Changes to a minibinder against a DUF402 domain-containing protein

The target is a DUF402 domain-containing protein from Branchiibius.

Target sequence: MSVNPADFVVGTPVHLNFRKWDDREHWQSDGVLLGEDEYGVWLGFRAGCRHYRPGHSFTASPDHVIAIPRNEGWVGRLYDTPTDDGVRIYVDLSSTTTWTASDNGLVATLIDLDLDVIENGDGYCFIDDEDEFIEHQSLFGYPPEVIARVRADADALLEEVHAHRPPFDDDTTQNWLGTLRSL

Starting binder sequence: MSEPAKKARRLLKRYYSEPGEREKFAAAMERINLPEKADEILDLAEKKGGKLTAREYERIVDSR

Every structure and outcome here is a computed prediction, with no measurement of affinity behind it.

Step 1 changes K to N at position 7, in the binder's first helix, where the lysine forms a salt bridge with target D84 and rests against D85. The modelled interface deteriorates, and the starting design remains the incumbent. The variant has no reliable placement on the target, probably because a short, neutral amide cannot replace a long, positive side chain beside these aspartates.

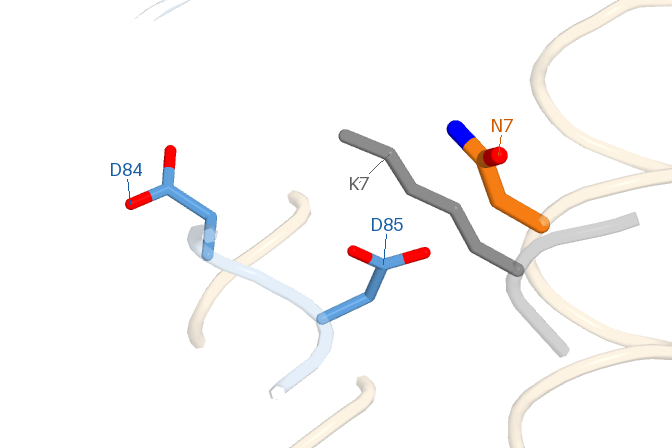
K to N at binder position 7 near target D84 and D85, with the old side chain gray, the new one orange and target residues blue. Only one of the repeated predictions is pictured each time, with dashes for its possible hydrogen bonds; the description keeps to bonds found in a majority of the models.

Step 2 combines E to I at position 3, R to N at position 9 and R to H at position 14. Binder E3 lies against target F58, R9 pairs with target D128, D129 and E132, and R14 pairs with target D122 while leaning on Y124. The result is a poorer modelled interface, with no dependable pose. Losing two arginines opposite acidic residues is a plausible cause, but no single change can be blamed.

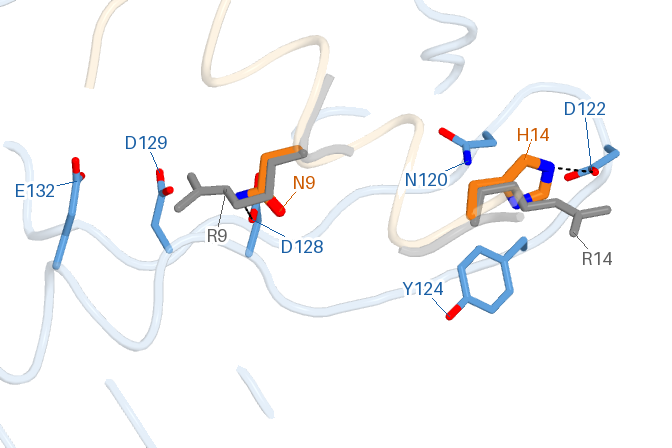
R to H at binder position 14 and R to N at position 9, with target N120, D122, Y124, D128, D129 and E132.

Step 3 changes S to N at position 2, in the binder's N-terminal loop, where the serine grazes target H56. The modelled interface holds about level, so the incumbent stays. The asparagine only brushes target R53 and H56, apparently finding no firm partner in this pose.

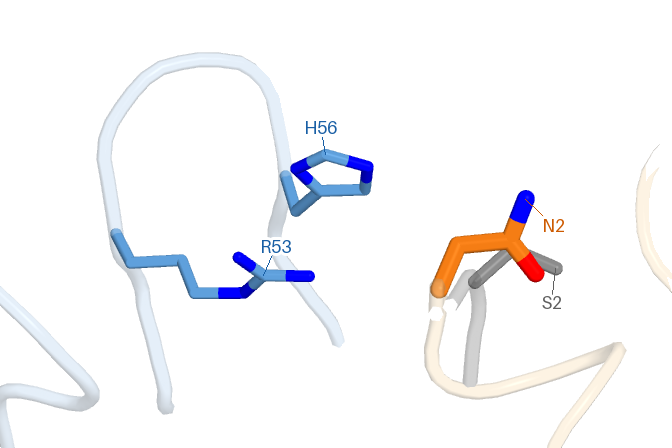
S to N at binder position 2, with target R53 and H56.

Step 4 changes R to H at position 55, in the binder's fourth helix, which makes only glancing contact with target E135. The modelled interface is essentially unchanged, and the change is not kept. The arginine seems to contribute little, although the variant's placement is too uncertain to say what the histidine does.

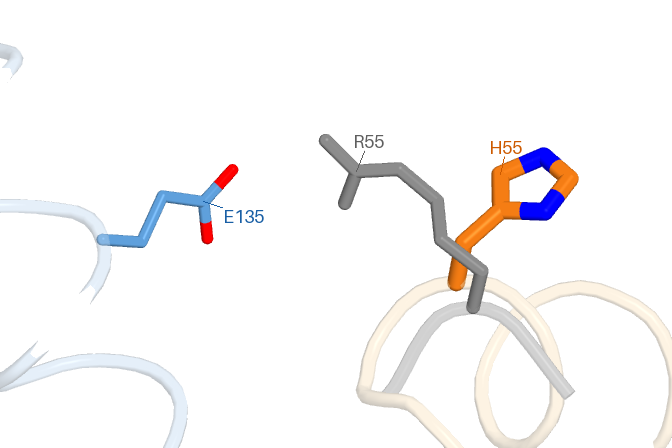
R to H at binder position 55, with target E135.

Step 5 changes K to E at position 13, in the first helix. The lysine lies on target F126 and forms a salt bridge with D128. With glutamate the modelled interface deteriorates, and no trustworthy pose emerges. The charge reversal probably turns attraction to target D128 into repulsion.

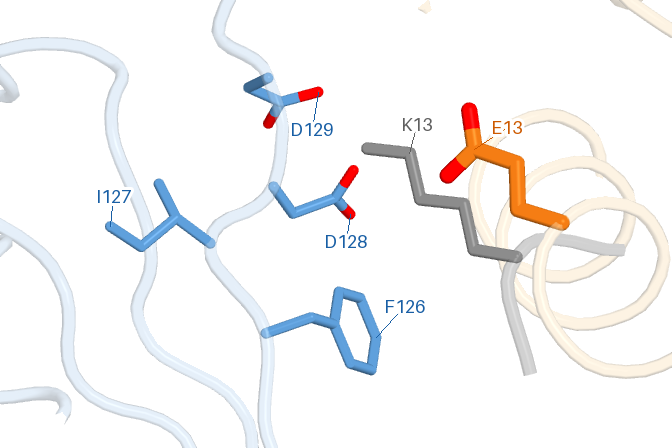
K to E at binder position 13, with target F126, I127, D128 and D129.

Step 6 combines S to N at position 2, E to D at position 3 and S to T at position 17, all in binder loops. Binder S2 skims target H56, E3 rests on target F58, and S17 has no lasting contact. The modelled interface improves greatly, and this design becomes the incumbent.

The binder shifts on the target. Its N2 now hydrogen-bonds to target D85 and lies against Y90, its D3 touches target W27 as well as F58, and its M1 settles against target W27, H51 and F58. Binder T17 stays clear of the interface. Further along the first helix, binder L11, K13 and R14 lose their packing against target D85, F126 and Y124, respectively. The gain appears to come from a better-seated N-terminus. Asparagine alone made little difference in step 3, so it likely needs at least one accompanying change, perhaps the shorter side chain next door.

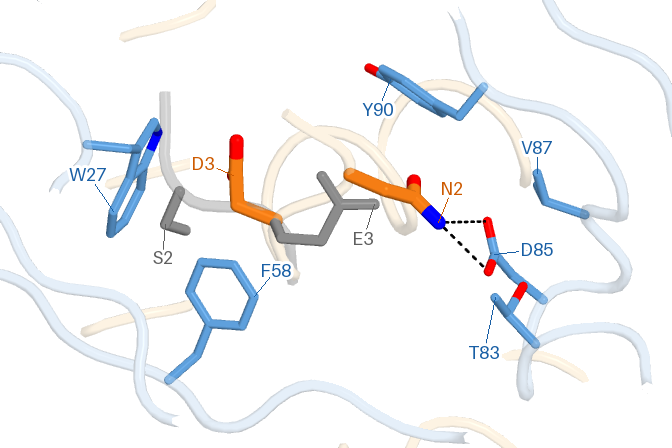
S to N at binder position 2 and E to D at position 3, with the old binder laid onto the new pose and target W27, F58, T83, D85, V87 and Y90 drawn.

Step 7 combines P to L at position 4, R to Q at position 10 and E to M at position 58. Binder P4 sits on target F58, and binder E58 pairs with target R53. Binder R10 bridges target D85 and D128 while lying along I118 and F126. The modelled interface deteriorates sharply, leaving no credible pose. Glutamine and methionine cannot form the salt bridges, and leucine lacks proline's rigidity, but their separate costs are unknown.

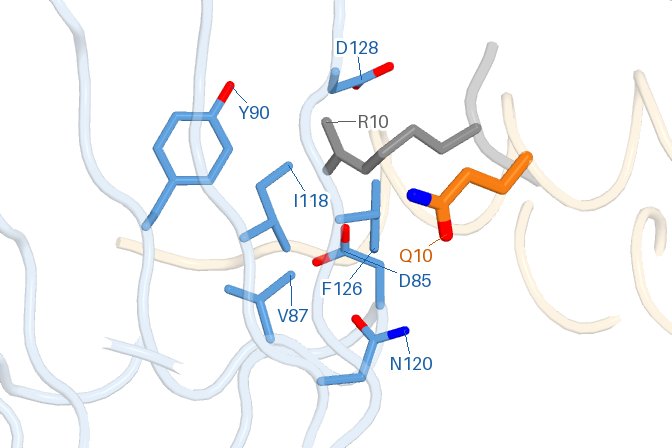
R to Q at binder position 10, with the variant laid onto the earlier design's pose and target D85, V87, Y90, I118, N120, F126 and D128 drawn.

Step 8 changes K to Y at position 6, where the first helix offers a lysine to target D129 and E132. Here the modelled interface becomes far worse, and the binder cannot be placed with confidence. A bulky, neutral ring is probably a poor substitute for a flexible cation among these carboxylates.

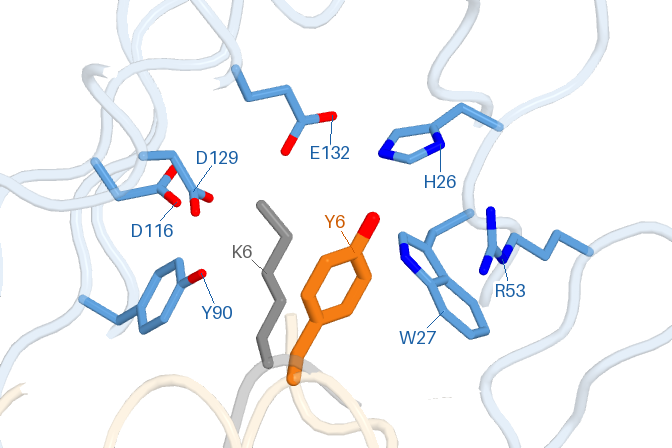
K to Y at binder position 6, with target H26, W27, R53, Y90, D116, D129 and E132.

Step 9 changes N back to S at position 2, replacing the residue that hydrogen-bonds to target D85 and touches Y90. A large deterioration of the modelled interface follows, with no well-defined pose. Serine may be too short to reach target D85. This isolates the asparagine as an important part of step 6, though it was not sufficient alone.

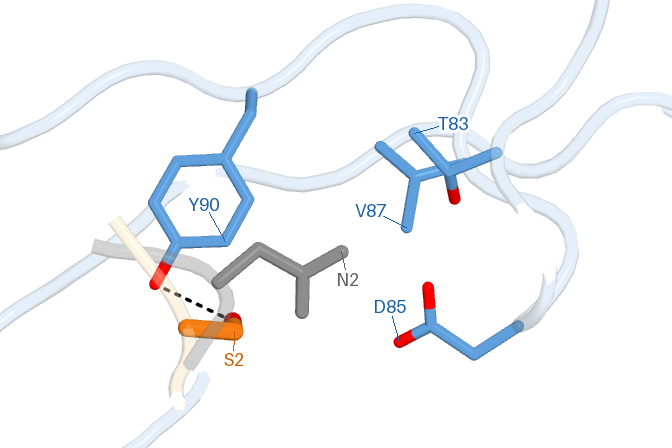
N to S at binder position 2, with target T83, D85, V87 and Y90.

Step 10 changes R to V at position 14, which in the incumbent only just reaches target N120. The modelled interface deteriorates markedly, and the binder's position becomes uncertain. So faint a contact does not explain this. Valine's low helix propensity, or the loss of positive charge near an acidic surface, may be responsible.

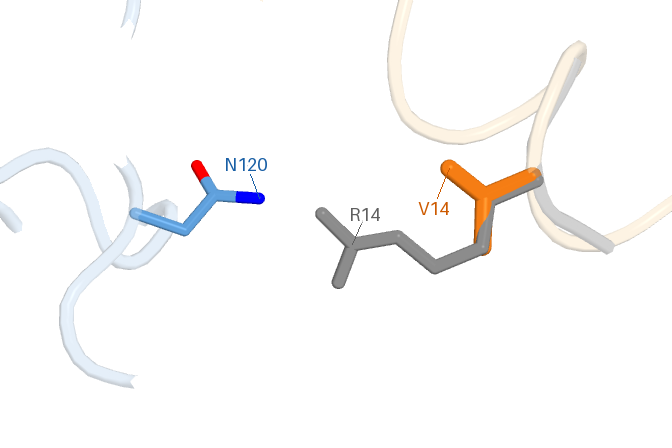
R to V at binder position 14, with the variant laid onto the earlier design's pose and target N120 drawn.

Step 11 changes D to F at position 62, in the fourth helix, where the aspartate touches and hydrogen-bonds to target H56. The modelled interface improves, making this the new incumbent. The phenylalanine gives up the hydrogen bond but lies against both target H56 and W27. Covering these rings with an aromatic side chain is likely worth more than the polar contact, and shedding a negative charge may also help.

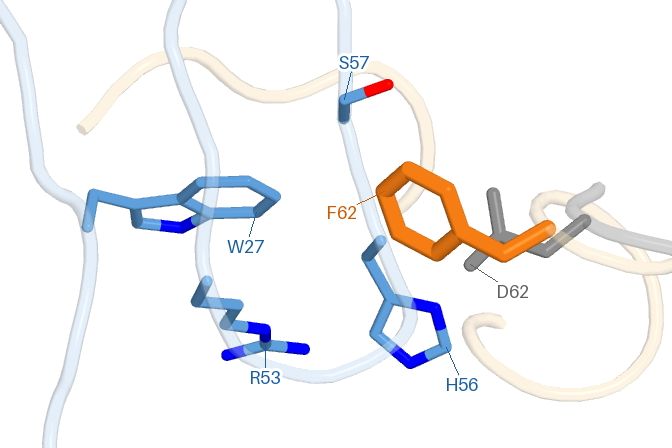
D to F at binder position 62, with target W27, R53, H56 and S57.

Step 12 changes R to K at position 9, whose arginine now forms salt bridges with target D129, D131 and E132. The modelled interface is much the same, and the incumbent keeps its arginine. Lysine still pairs with target D129 and D131, though not E132, suggesting that positive charge matters more here than the exact group carrying it.

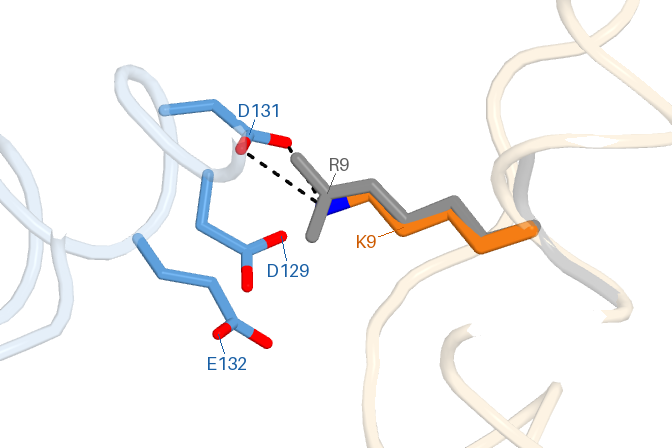
R to K at binder position 9, with target D129, D131 and E132.

Step 13 changes P to T at position 4, where the proline begins the first helix and rests on target F58. This time the modelled interface deteriorates severely, and no convincing pose is found. Proline probably provides both a nonpolar face for the target's ring and a rigid backbone that orients the N-terminal loop. Its loss may also have contributed in step 7.

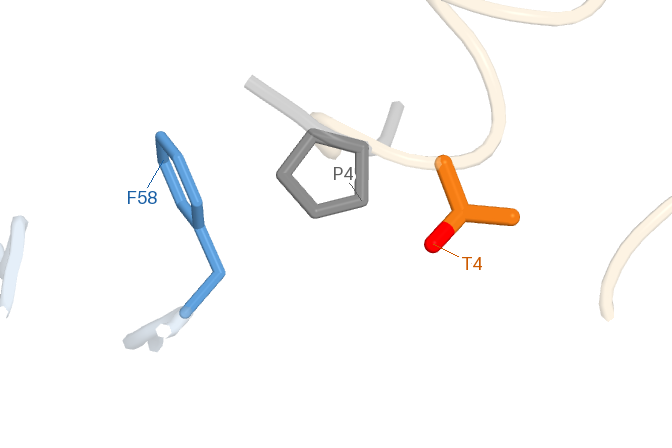
P to T at binder position 4, with target F58.

Step 14 changes E to R at position 21, a site in the binder's second helix with no persistent target contact. The modelled interface improves, and the change is carried into the incumbent. The arginine makes no lasting contact either, so contacts do not explain the gain. A more positive binder may suit the acidic target, or the change may steady the binder's own fold.

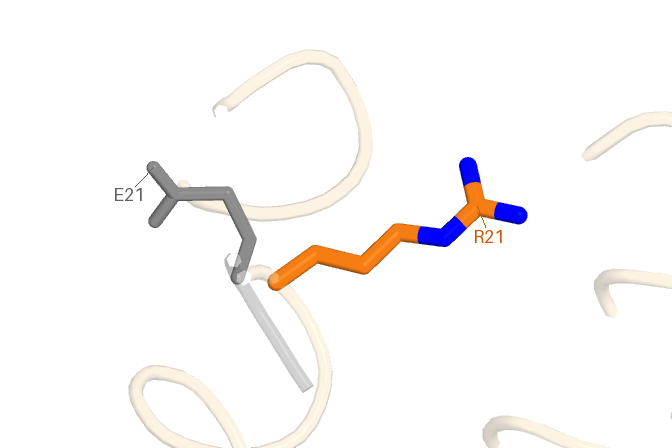
E to R at binder position 21, with no target residue close enough to be drawn.

Step 15 changes I to N at position 32, in the second helix, where the isoleucine leans on target D84 and D85. The modelled interface deteriorates, and the isoleucine stays. The asparagine still touches target D85 and hydrogen-bonds to its backbone, and binder N33 gains a hydrogen bond to target D84, but binder R10 loses its packing against target I118. The new polar contacts apparently do not make up for the lost nonpolar fit.

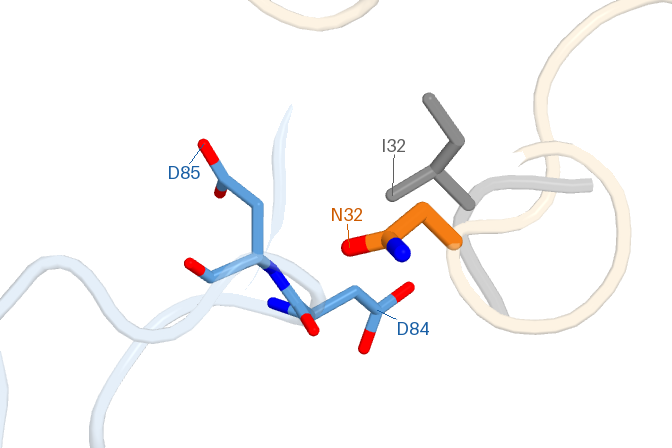
I to N at binder position 32, with target D84 and D85.

Step 16 changes N to S at position 2, now in the incumbent carrying F62 and R21. The asparagine still hydrogen-bonds to target D85 and lies against Y90. The modelled interface deteriorates, though less than in step 9. Serine keeps the contact with target Y90 but lacks the hydrogen bond. The intervening changes may be helping to hold the binder in place without it.

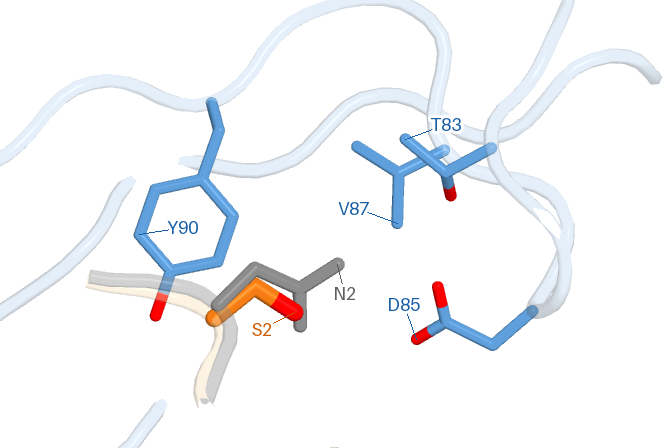
N to S at binder position 2, with target T83, D85, V87 and Y90.

Step 17 changes N to L at position 2, replacing the same partner of target D85 and Y90. The outcome is a worse modelled interface, and the incumbent stands. Leucine nestles against target Y79, V87 and Y90 but cannot hydrogen-bond to D85. Elsewhere, binder K13 gains a salt bridge with target D128, while binder K6 loses one with target D116. Together with the serine results, this suggests that the hydrogen bond is worth more here than broader nonpolar contact.

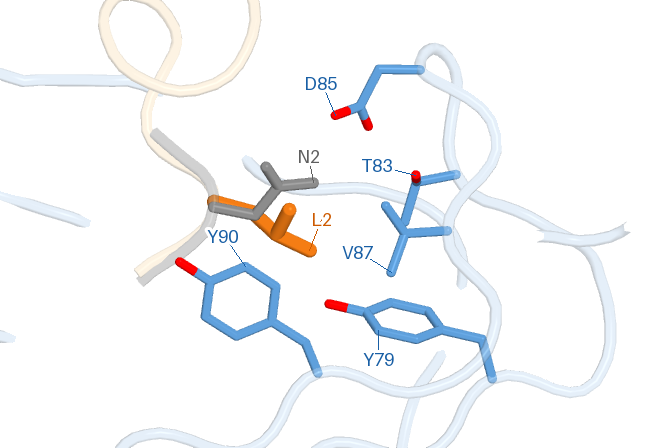
N to L at binder position 2, with target Y79, T83, D85, V87 and Y90.

The best design overall is the incumbent from step 14, which carries N2, D3, T17, R21 and F62. Its modelled interface is far better than that of the starting binder, and its pose is predicted with confidence.

Final binder sequence: MNDPAKKARRLLKRYYTEPGRREKFAAAMERINLPEKADEILDLAEKKGGKLTAREYERIVFSR

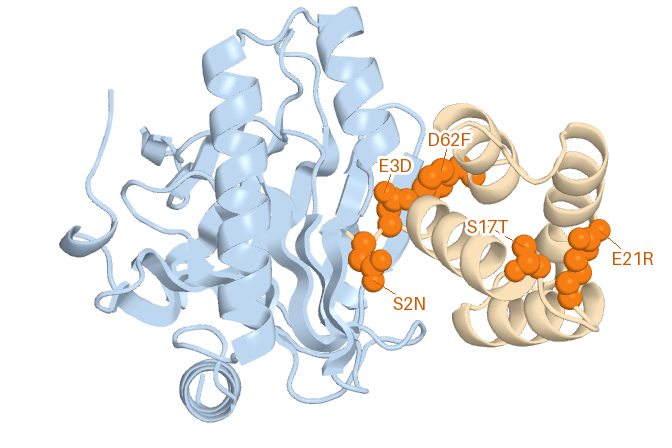
The whole final complex, with the target pale blue, the binder pale orange and the side chains that differ from the start as orange spheres.

The predictions favor a binder whose N-terminus is seated among the target's aromatic residues. Binder M1 lies against target W27, H51, F58 and R77, with backbone hydrogen bonds to Y90 and D92. Position 2 prefers asparagine, which reaches target D85, over serine or leucine. Binder D3 touches and hydrogen-bonds to target W27, though its contribution was never isolated, and position 4 favors proline against target F58.

Along the first helix, the predictions favor long, positive side chains facing the target's acids. Binder K6 meets target D116 and D129, K7 meets target D84, and R9 meets target D129, D131 and E132, with lysine about as good at position 9. Binder R10 bridges target D85 and D128 and covers I118 and F126, although it was only changed in combination. Beyond that helix, isoleucine suits binder position 32 beside target D84 and D85, phenylalanine suits position 62 against target W27 and H56, and binder E58 pairs with target R53.

The changes to avoid, on these predictions, are neutralizing or reversing the first helix's positive charges, giving up the proline, and trading a nonpolar fit for extra hydrogen bonds at position 32. Arginine is also favored at binder positions 14 and 21, so a residue with little or no target contact should not be assumed free to change.